# Nanobody interface changes against a Streptomyces oxidoreductase

The target is a nitroreductase family deazaflavin-dependent oxidoreductase from Streptomyces.

Target sequence: MTGRGTPQGYGSRAEYNIPIINEYRANSAEKGPDERGAGLLLLTTTGARSGLPRTSPLGYSTDAGRLVVVGAKGGTPSHPDWYRNLLANPEVTVEQGSETFHARATEVTGTERNRLYAQHLGLFPDYRDYEQKTDRVFPVVVLERIDG

Starting nanobody, numbered sequentially along the chain: QVQLVESGGGSVQAGGSLRLSCAASGYTSSRYLMGWFRQAPGKEREGVAALVTSSGTTYYADSVKGRFTVSLDNAKNTVYLQMNSLKPEDTALYYCAAVRLWSGGSYTPALKRYWGQGTQVTVSA

Predicted starting complex, target first:
């Protein structure tokens, strides 16, 4: 797998990020969270080394109006780059459905992390399989709108 | 579940052509991003070409544009990769891959990926 990086032509890692991003944007008018509070968003972070924008499609759950994303990366042994990027710069851009907004990303720990993770796992059961592949504890991140 | 079976790999001299096939079975009523990845020894896997099954939209890596063509036969649920003007640098294990895309009203398990076993392509100088 090539490294994750700037969206450009097809040639990135097995995740198909560029075509998925394009398809999301072409169909965004139909998509907010489903009736269970789950959906797909695009997260744009600032690359920790490059300083360039990096966009990742992520499944999310909701809790008290906050968006919740989990750094599972399919159960691979390393945290996803978007998580490392937001630790360096927690101001991010979110595309959710047809809306684009700025948000602040906050990693959640302890009891609150476990509660949010359990809710997320209930909506995305594949995460049980991902847990079995690694000893890594998946970071749980809350995204809260900060503009307008 | 979706299953992907590649075929069509082999050995060819530089400048030659090969056509890879990826037969898909399982759940076929959904919209998919289907395509091809490759991995050469000692290198990371990279995307080669992809196609959105519902719209026919295609994507290509810069290194293969103009030489490779991805296409779909809906009747056979088969995606093809026509590889022309092959170079030794194209030598790799080629994988078919699919991602189920969402459709109106419901999210599927978004970003779930399905992989084939791979088919070897070897291009000799």

All structures and all gains or losses in binding are computed, and none has been tested experimentally.

## CDR2 and the CDR3 loop

Round 1 applies p.Tyr59Arg/p.Trp102Tyr/p.Arg113Leu to the starting nanobody, the first reference, and predicted binding is much weaker. In the reference, CDR2 Tyr59 lies against target Pro19 and Asn22, while CDR3 Trp102 covers target Glu23, Tyr24 and Leu40; binder Arg113 is peripheral. The variant has no reliable pose. Disturbing two aromatic contacts is a plausible cause, but no single change can be blamed.

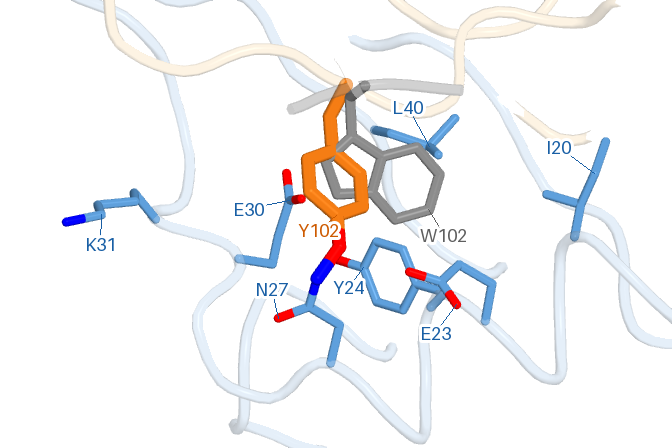
The p.Trp102Tyr site, with the old side chain gray, the new one orange, and target Ile20, Glu23, Tyr24 and Leu40 among the blue residues. The close-ups each come from a single predicted structure, whose polar contacts are dashed; the text follows the consensus of the predictions, so the two can differ.

Round 2 makes p.Tyr59Phe alone, and predicted binding is reduced. Without its hydroxyl, the ring still meets target Pro19 and Asn22, so the local contacts do not explain the decline. Elsewhere, binder Tyr107 loses target Lys31 and Leu40.

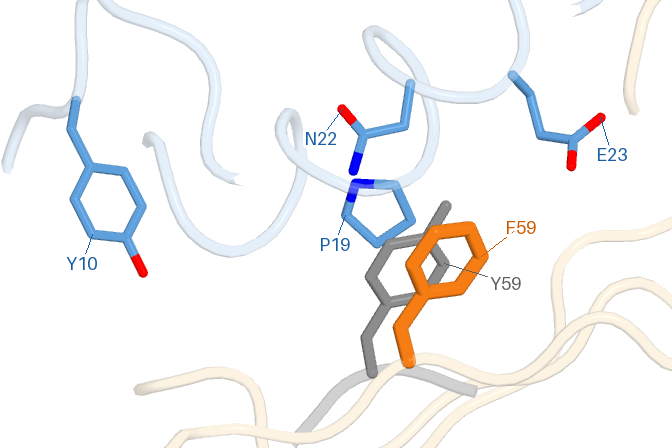
The p.Tyr59Phe site beside target Tyr10, Pro19, Asn22 and Glu23.

In round 3, p.Tyr107Val/p.Arg113Glu is predicted to boost binding. Within CDR3, the smaller Val107 keeps target Gly39 and Leu40 and exchanges Lys31 for Ala38. Binder Arg113 only grazes target Tyr16, Asn17 and Ile20, and Glu113 has no stable partner. Binder Val99 and Thr108 gain target Ile20 and Leu123, respectively, suggesting that the pair lets the loop settle better. This design becomes the reference.

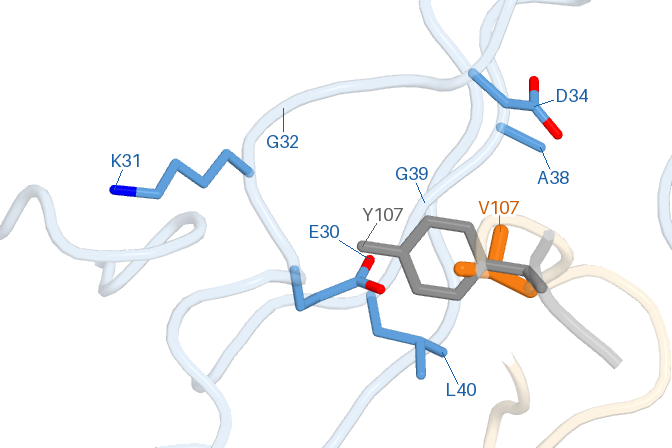
The p.Tyr107Val site with target Lys31, Ala38, Gly39 and Leu40.

Round 4 introduces p.Leu111Tyr in CDR3, and the design ranks far lower. The leucine rests on a nonpolar patch formed by target Leu40 and Pro57, whereas the tyrosine meets target Ile20. The nanobody shifts, and its Val99, Thr108 and Ala110 lose contacts. The larger, more polar side chain probably fits this patch poorly.

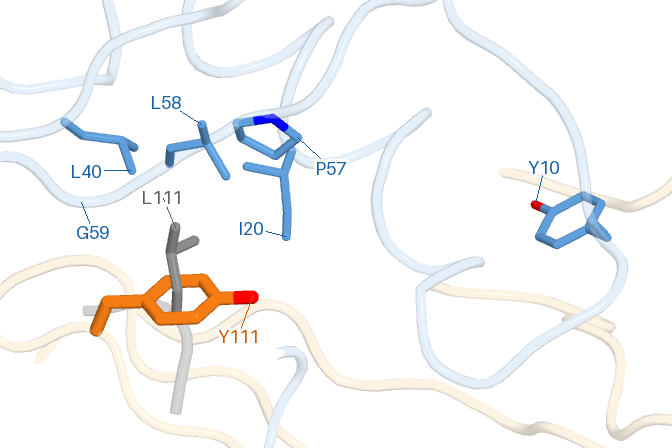
The p.Leu111Tyr site among target Ile20, Leu40, Pro57 and Leu58.

With p.Thr108Pro in round 5, predicted binding is sharply reduced. Binder Thr108 hydrogen-bonds to target Arg36 and lies against Leu123 and Phe124, while the proline only brushes target Gly39 and Leu40 in a shifted pose. Proline removes the hydroxyl and restricts the backbone, and either effect could unseat this stretch of CDR3.

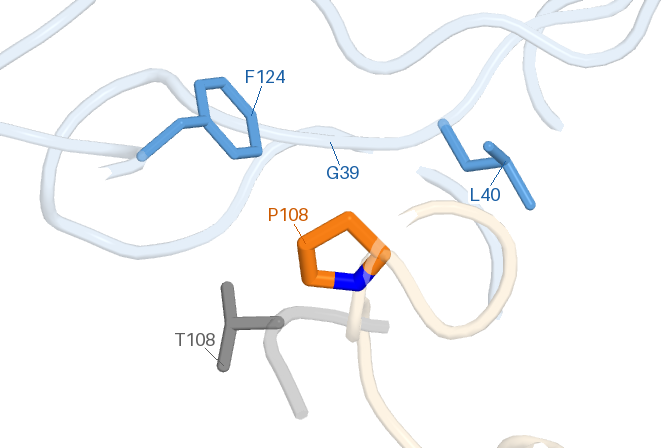
The p.Thr108Pro site near target Gly39, Leu40 and Phe124, with the old binder superposed on the new pose.

Round 6 tests p.Gly105Arg in CDR3, and predicted binding is stronger. The glycine scarcely reaches target Asp34; the arginine lies along it and hydrogen-bonds to the backbone of target Pro33. A long, positive side chain seems well suited to this acidic loop. Binder Tyr59 also gains a hydrogen bond to target Asn22. The change is carried forward.

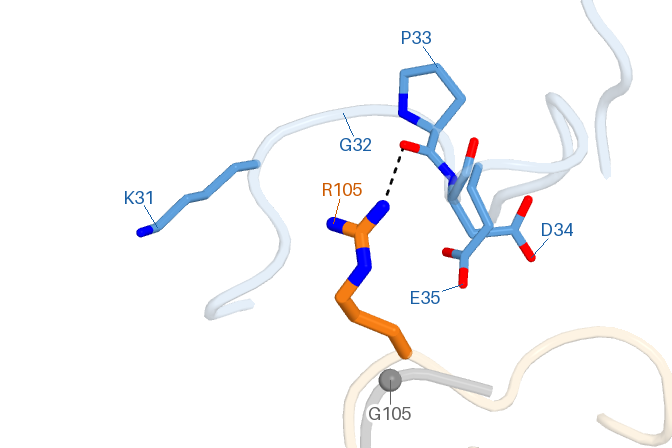
The p.Gly105Arg site beside target Lys31, Pro33, Asp34 and Glu35.

## CDR1 and the surrounding binder surface

In round 7, p.Gly35Tyr leaves predicted binding essentially unchanged. The CDR1 glycine has no lasting contact, whereas the tyrosine leans on target Tyr16 and hydrogen-bonds to its backbone. As the pose shifts, however, binder Phe37 loses target Tyr10, and binder Gly47 loses a backbone hydrogen bond to target Gly11. Gains and losses may cancel, and the change is not kept.

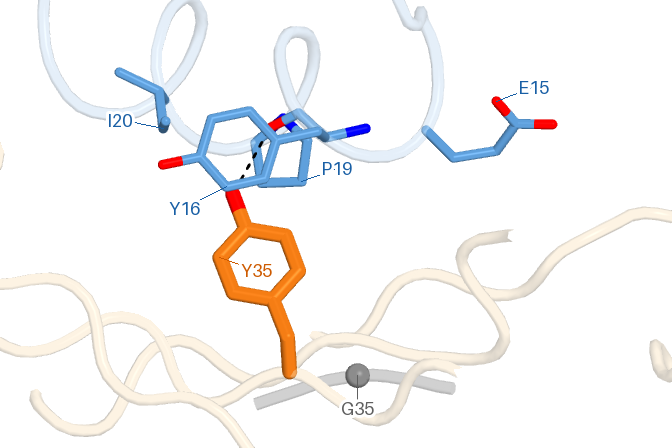
The p.Gly35Tyr site with target Glu15, Tyr16, Pro19 and Ile20.

Round 8 combines p.Ala50Pro/p.Leu111Pro, and the nanobody is far less likely to bind, by the model. It adopts a different pose, in which CDR2 residue 50 meets target Glu15 in place of Tyr10. Binder residue 111 keeps target Leu40 but gives up Ile20 and Pro57. Either proline could distort the backbone, and their effects cannot be separated.

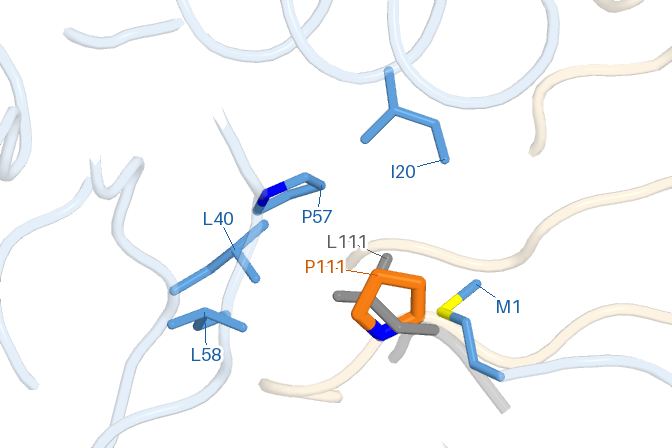
The p.Leu111Pro site with target Ile20, Leu40, Pro57 and Leu58.

Round 9 brings p.Leu33Ile/p.Gly35Tyr/p.Pro109Asp, and predicted binding is improved. In CDR1, Ile33 retains the leucine's contacts with target Pro19 and Ile20, while Tyr35 adds target Met1, Tyr16 and Pro19 and a hydrogen bond to the Tyr16 backbone. In CDR3, Asp109 replaces an unengaged proline and sits near target Asp126, normally an unfavorable pairing of charges. The pose shifts, bringing binder Leu101 onto target Glu23 and binder Arg105 onto target Glu30. Since Tyr35 alone makes no clear difference, the gain appears to need at least one of its companions. All three enter the reference.

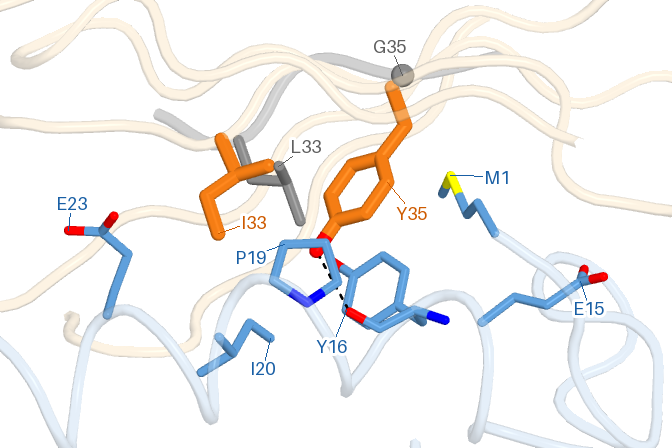
The p.Leu33Ile/p.Gly35Tyr sites facing target Met1, Tyr16, Pro19 and Ile20.

After p.Ile33Thr/p.Tyr35Ser in round 10, the design ranks about level with the reference. Binder Thr33 keeps target Pro19 but not Ile20, and Ser35 retains none of the tyrosine's contacts. In the shifted pose, binder Ala50, Tyr59 and Leu101 pick up target Tyr10, Ile18 and Ile20, respectively, which may compensate for the smaller side chains. The reference stands.

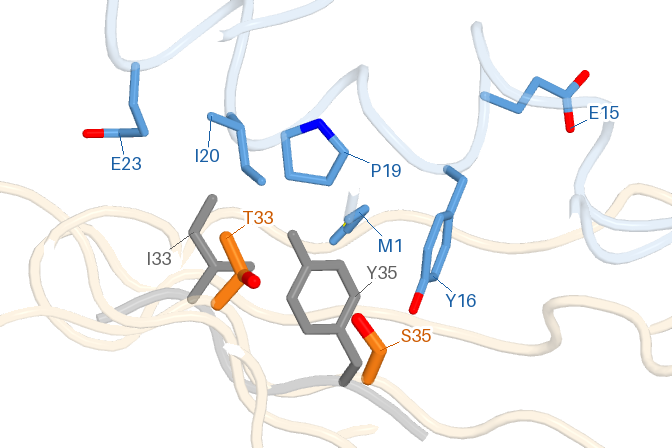
The p.Ile33Thr/p.Tyr35Ser sites facing target Met1, Tyr16, Pro19 and Ile20.

In round 11, p.Arg31Leu/p.Tyr35Phe is predicted to diminish binding. Leucine cannot preserve the salt bridge from CDR1 Arg31 to target Glu23. Binder Phe35 stays against target Tyr16 and Pro19 but loses Met1 and the backbone hydrogen bond. Both polar losses could contribute, although the tolerance of Ser35 in round 10 casts some suspicion on the missing salt bridge.

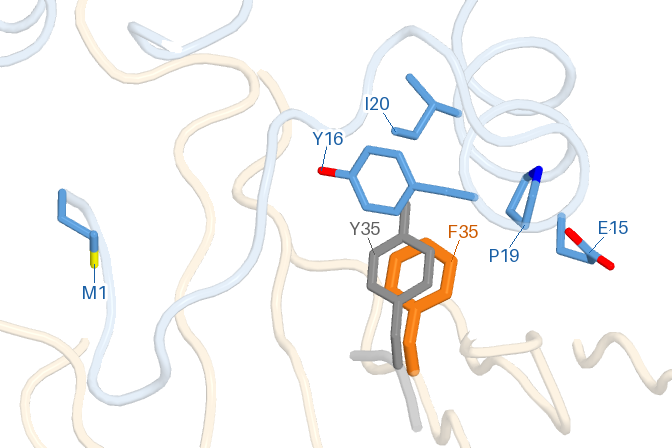
The p.Tyr35Phe site near target Met1, Tyr16 and Pro19.

## Around target Glu23, Leu40 and Tyr16

Round 12 makes p.Arg31Lys/p.Ile33Lys/p.Val107Phe, and predicted binding is far weaker. Although still positive, binder Lys31 does not reproduce the salt bridge to target Glu23. Binder Lys33 leaves the nonpolar target residues Pro19 and Ile20 for Glu23, and Phe107 keeps target Gly39 and Leu40 but loses Ala38. Binder Trp102 also parts from target Glu23 and Asn27, so the damage seems spread across the shifted interface.

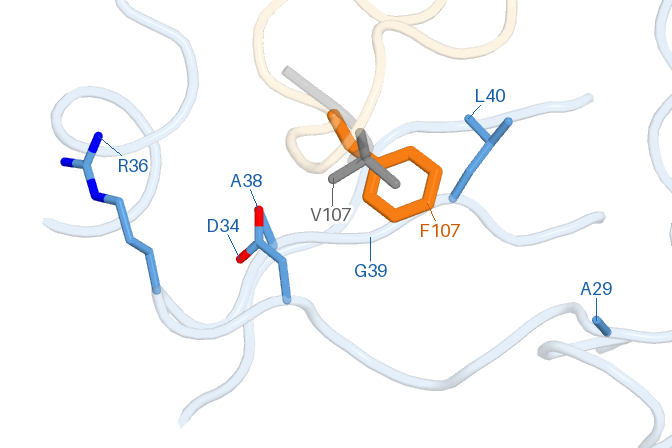
The p.Val107Phe site with target Arg36, Ala38, Gly39 and Leu40.

The round 13 design, p.Val52Arg/p.Trp102Val/p.Leu111Glu, ranks far lower. In CDR2, Arg52 turns the valine's contact with target Glu23 into a salt bridge. Binder Val102, however, loses the tryptophan's whole footprint on target Glu23, Tyr24, Asn27, Ala29 and Leu40. Binder Glu111 leaves target Leu40, Pro57 and Leu58, its backbone bonding to target Tyr130 instead. The new polar contacts apparently cannot replace so much hydrophobic surface.

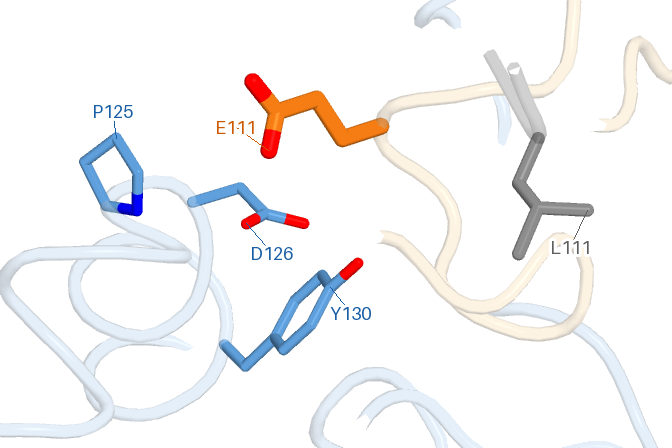
The p.Leu111Glu site near target Pro125, Asp126 and Tyr130, with the old binder superposed on the new pose.

Round 14 pairs p.Tyr35Lys/p.Tyr59His, and predicted binding is reduced. Binder Lys35 maintains the contact and backbone hydrogen bond with target Tyr16 but loses Met1 and Pro19. Binder His59 keeps target Pro19 while losing Met1 and the hydrogen bond to Asn22. Thinner coverage of this helix may account for the decline, with either change contributing.

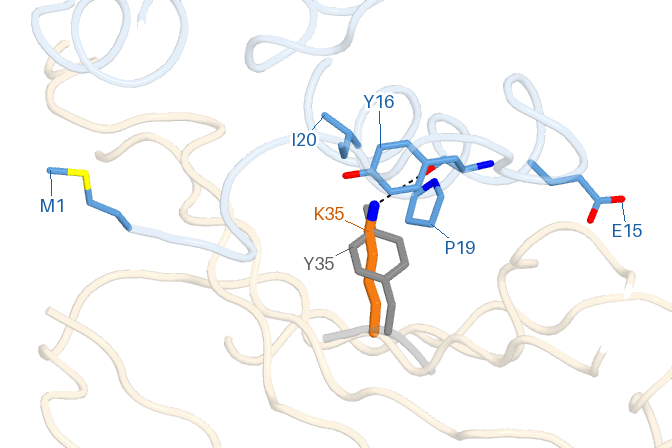
The p.Tyr35Lys site near target Met1, Glu15, Tyr16 and Pro19.

With p.Val52Ala in round 15, predicted binding is about the same. The alanine still touches target Glu23, and binder Ser54 and Ser55 now hydrogen-bond to that residue. These CDR2 gains may offset two losses: binder Ile33 leaves target Ile20, and binder Trp102 loses its bond to the backbone of target Asn27. Valine is retained.

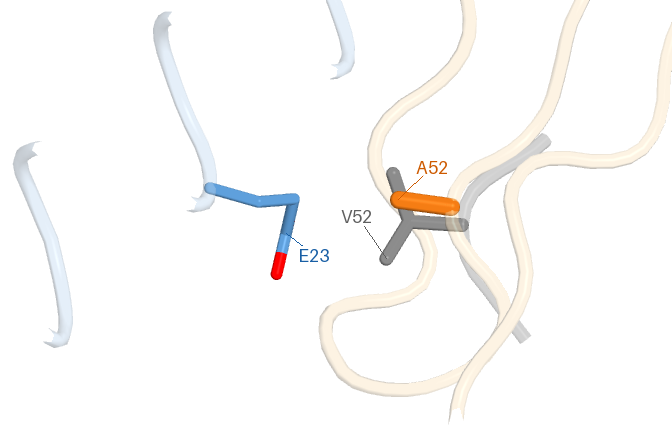
The p.Val52Ala site beside target Glu23.

Round 16 tries p.Val52Ile, and the design ranks alongside the reference without replacing it. The isoleucine also rests on target Glu23. Binder Arg105 and Val107 gain contacts while Leu101 and Trp102 each lose one. Position 52 thus appears tolerant of modest differences in aliphatic size.

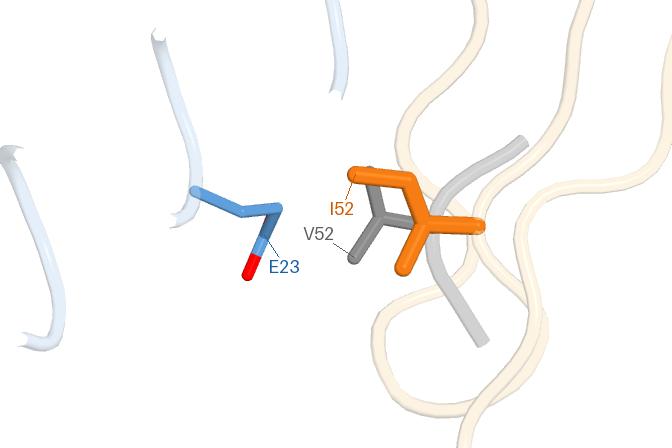
The p.Val52Ile site beside target Glu23.

In round 17, p.Tyr35Asp is predicted to diminish binding greatly. The nanobody docks differently, and the tyrosine's contacts with target Met1, Tyr16 and Pro19 give way to a hydrogen bond with target Tyr10. Because glycine and serine are tolerated here in other designs, loss of the ring is an insufficient explanation. A negative charge is probably costly to bury against this largely nonpolar face.

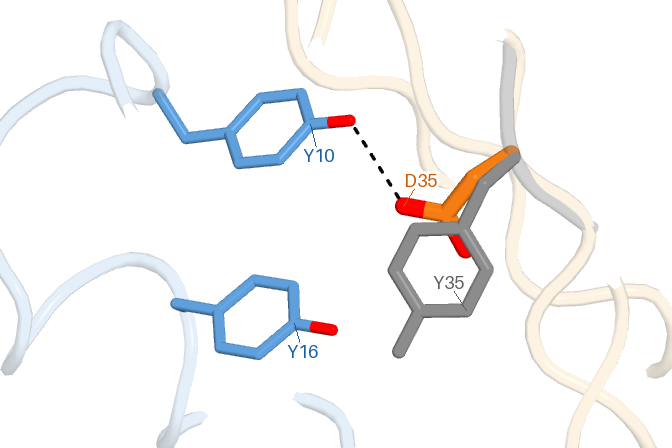
The p.Tyr35Asp site near target Tyr10 and Tyr16, with the old binder superposed on the new pose.

Round 18 applies p.Ser55Phe/p.Ala110Ser/p.Glu113Asp, and predicted binding is effectively unchanged. CDR2 Ser55 only skims target Glu23, and the phenylalanine finds no stable partner. Binder Ser110 meets target Leu40 as the alanine does. Binder Glu113 forms a salt bridge with target Arg13 and touches Tyr16, whereas the shorter aspartate hydrogen-bonds to Tyr16, perhaps an even exchange. These changes are not kept.

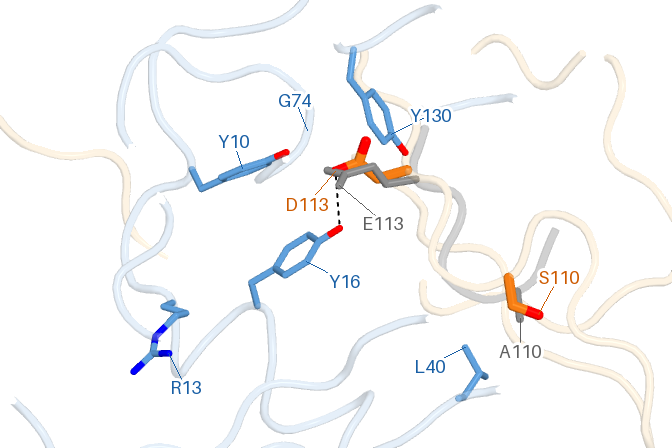
The p.Ala110Ser/p.Glu113Asp sites with target Arg13, Tyr16 and Leu40.

## The interface as a whole

The best design comes from round 9 and carries p.Leu33Ile/p.Gly35Tyr/p.Gly105Arg/p.Tyr107Val/p.Pro109Asp/p.Arg113Glu. Its predicted binding is much stronger than that of the starting nanobody, and its interface is modelled with confidence.

Final sequence: QVQLVESGGGSVQAGGSLRLSCAASGYTSSRYIMYWFRQAPGKEREGVAALVTSSGTTYYADSVKGRFTVSLDNAKNTVYLQMNSLKPEDTALYYCAAVRLWSGRSVTDALKEYWGQGTQVTVSA

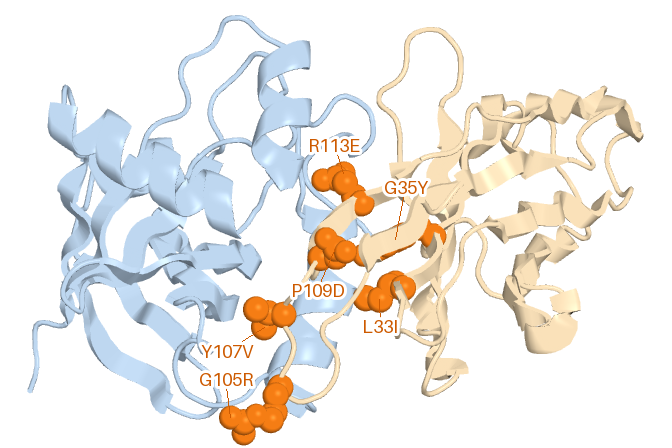
The final complex, with the target pale blue, the binder pale orange and side chains that differ from the start as orange spheres.

The predictions favor a binder that covers both the target helix bearing Tyr16, Pro19, Ile20 and Glu23 and the patch around target Leu40. CDR3 spans the two, with a large aromatic Trp102, a compact Val107 and an aliphatic Leu111. Every design replacing Trp102 or Leu111 ranks far lower, although only the leucine is tested alone. Arginine at binder position 105 is the one individually demonstrated gain in predicted binding, and it forms a salt bridge with target Glu30 in the best design.

Along the helix, the predictions favor binder Tyr59 with its hydroxyl and, on evidence from combined changes, Arg31 opposite target Glu23. Binder positions 33 and 35 accept isoleucine with tyrosine or threonine with serine, and position 52 accepts alanine, valine or isoleucine. Binder Lys112 and Glu113 complement the charges of target Asp126 and Arg13, though the latter salt bridge appears replaceable.

The predictions argue against proline at binder position 108, against tyrosine at 111, and against charge at 35, especially aspartate. Proline or glutamate at 111 also looks unfavorable in combined changes. Overall, they favor new polar contacts that leave the hydrophobic center of the interface in place.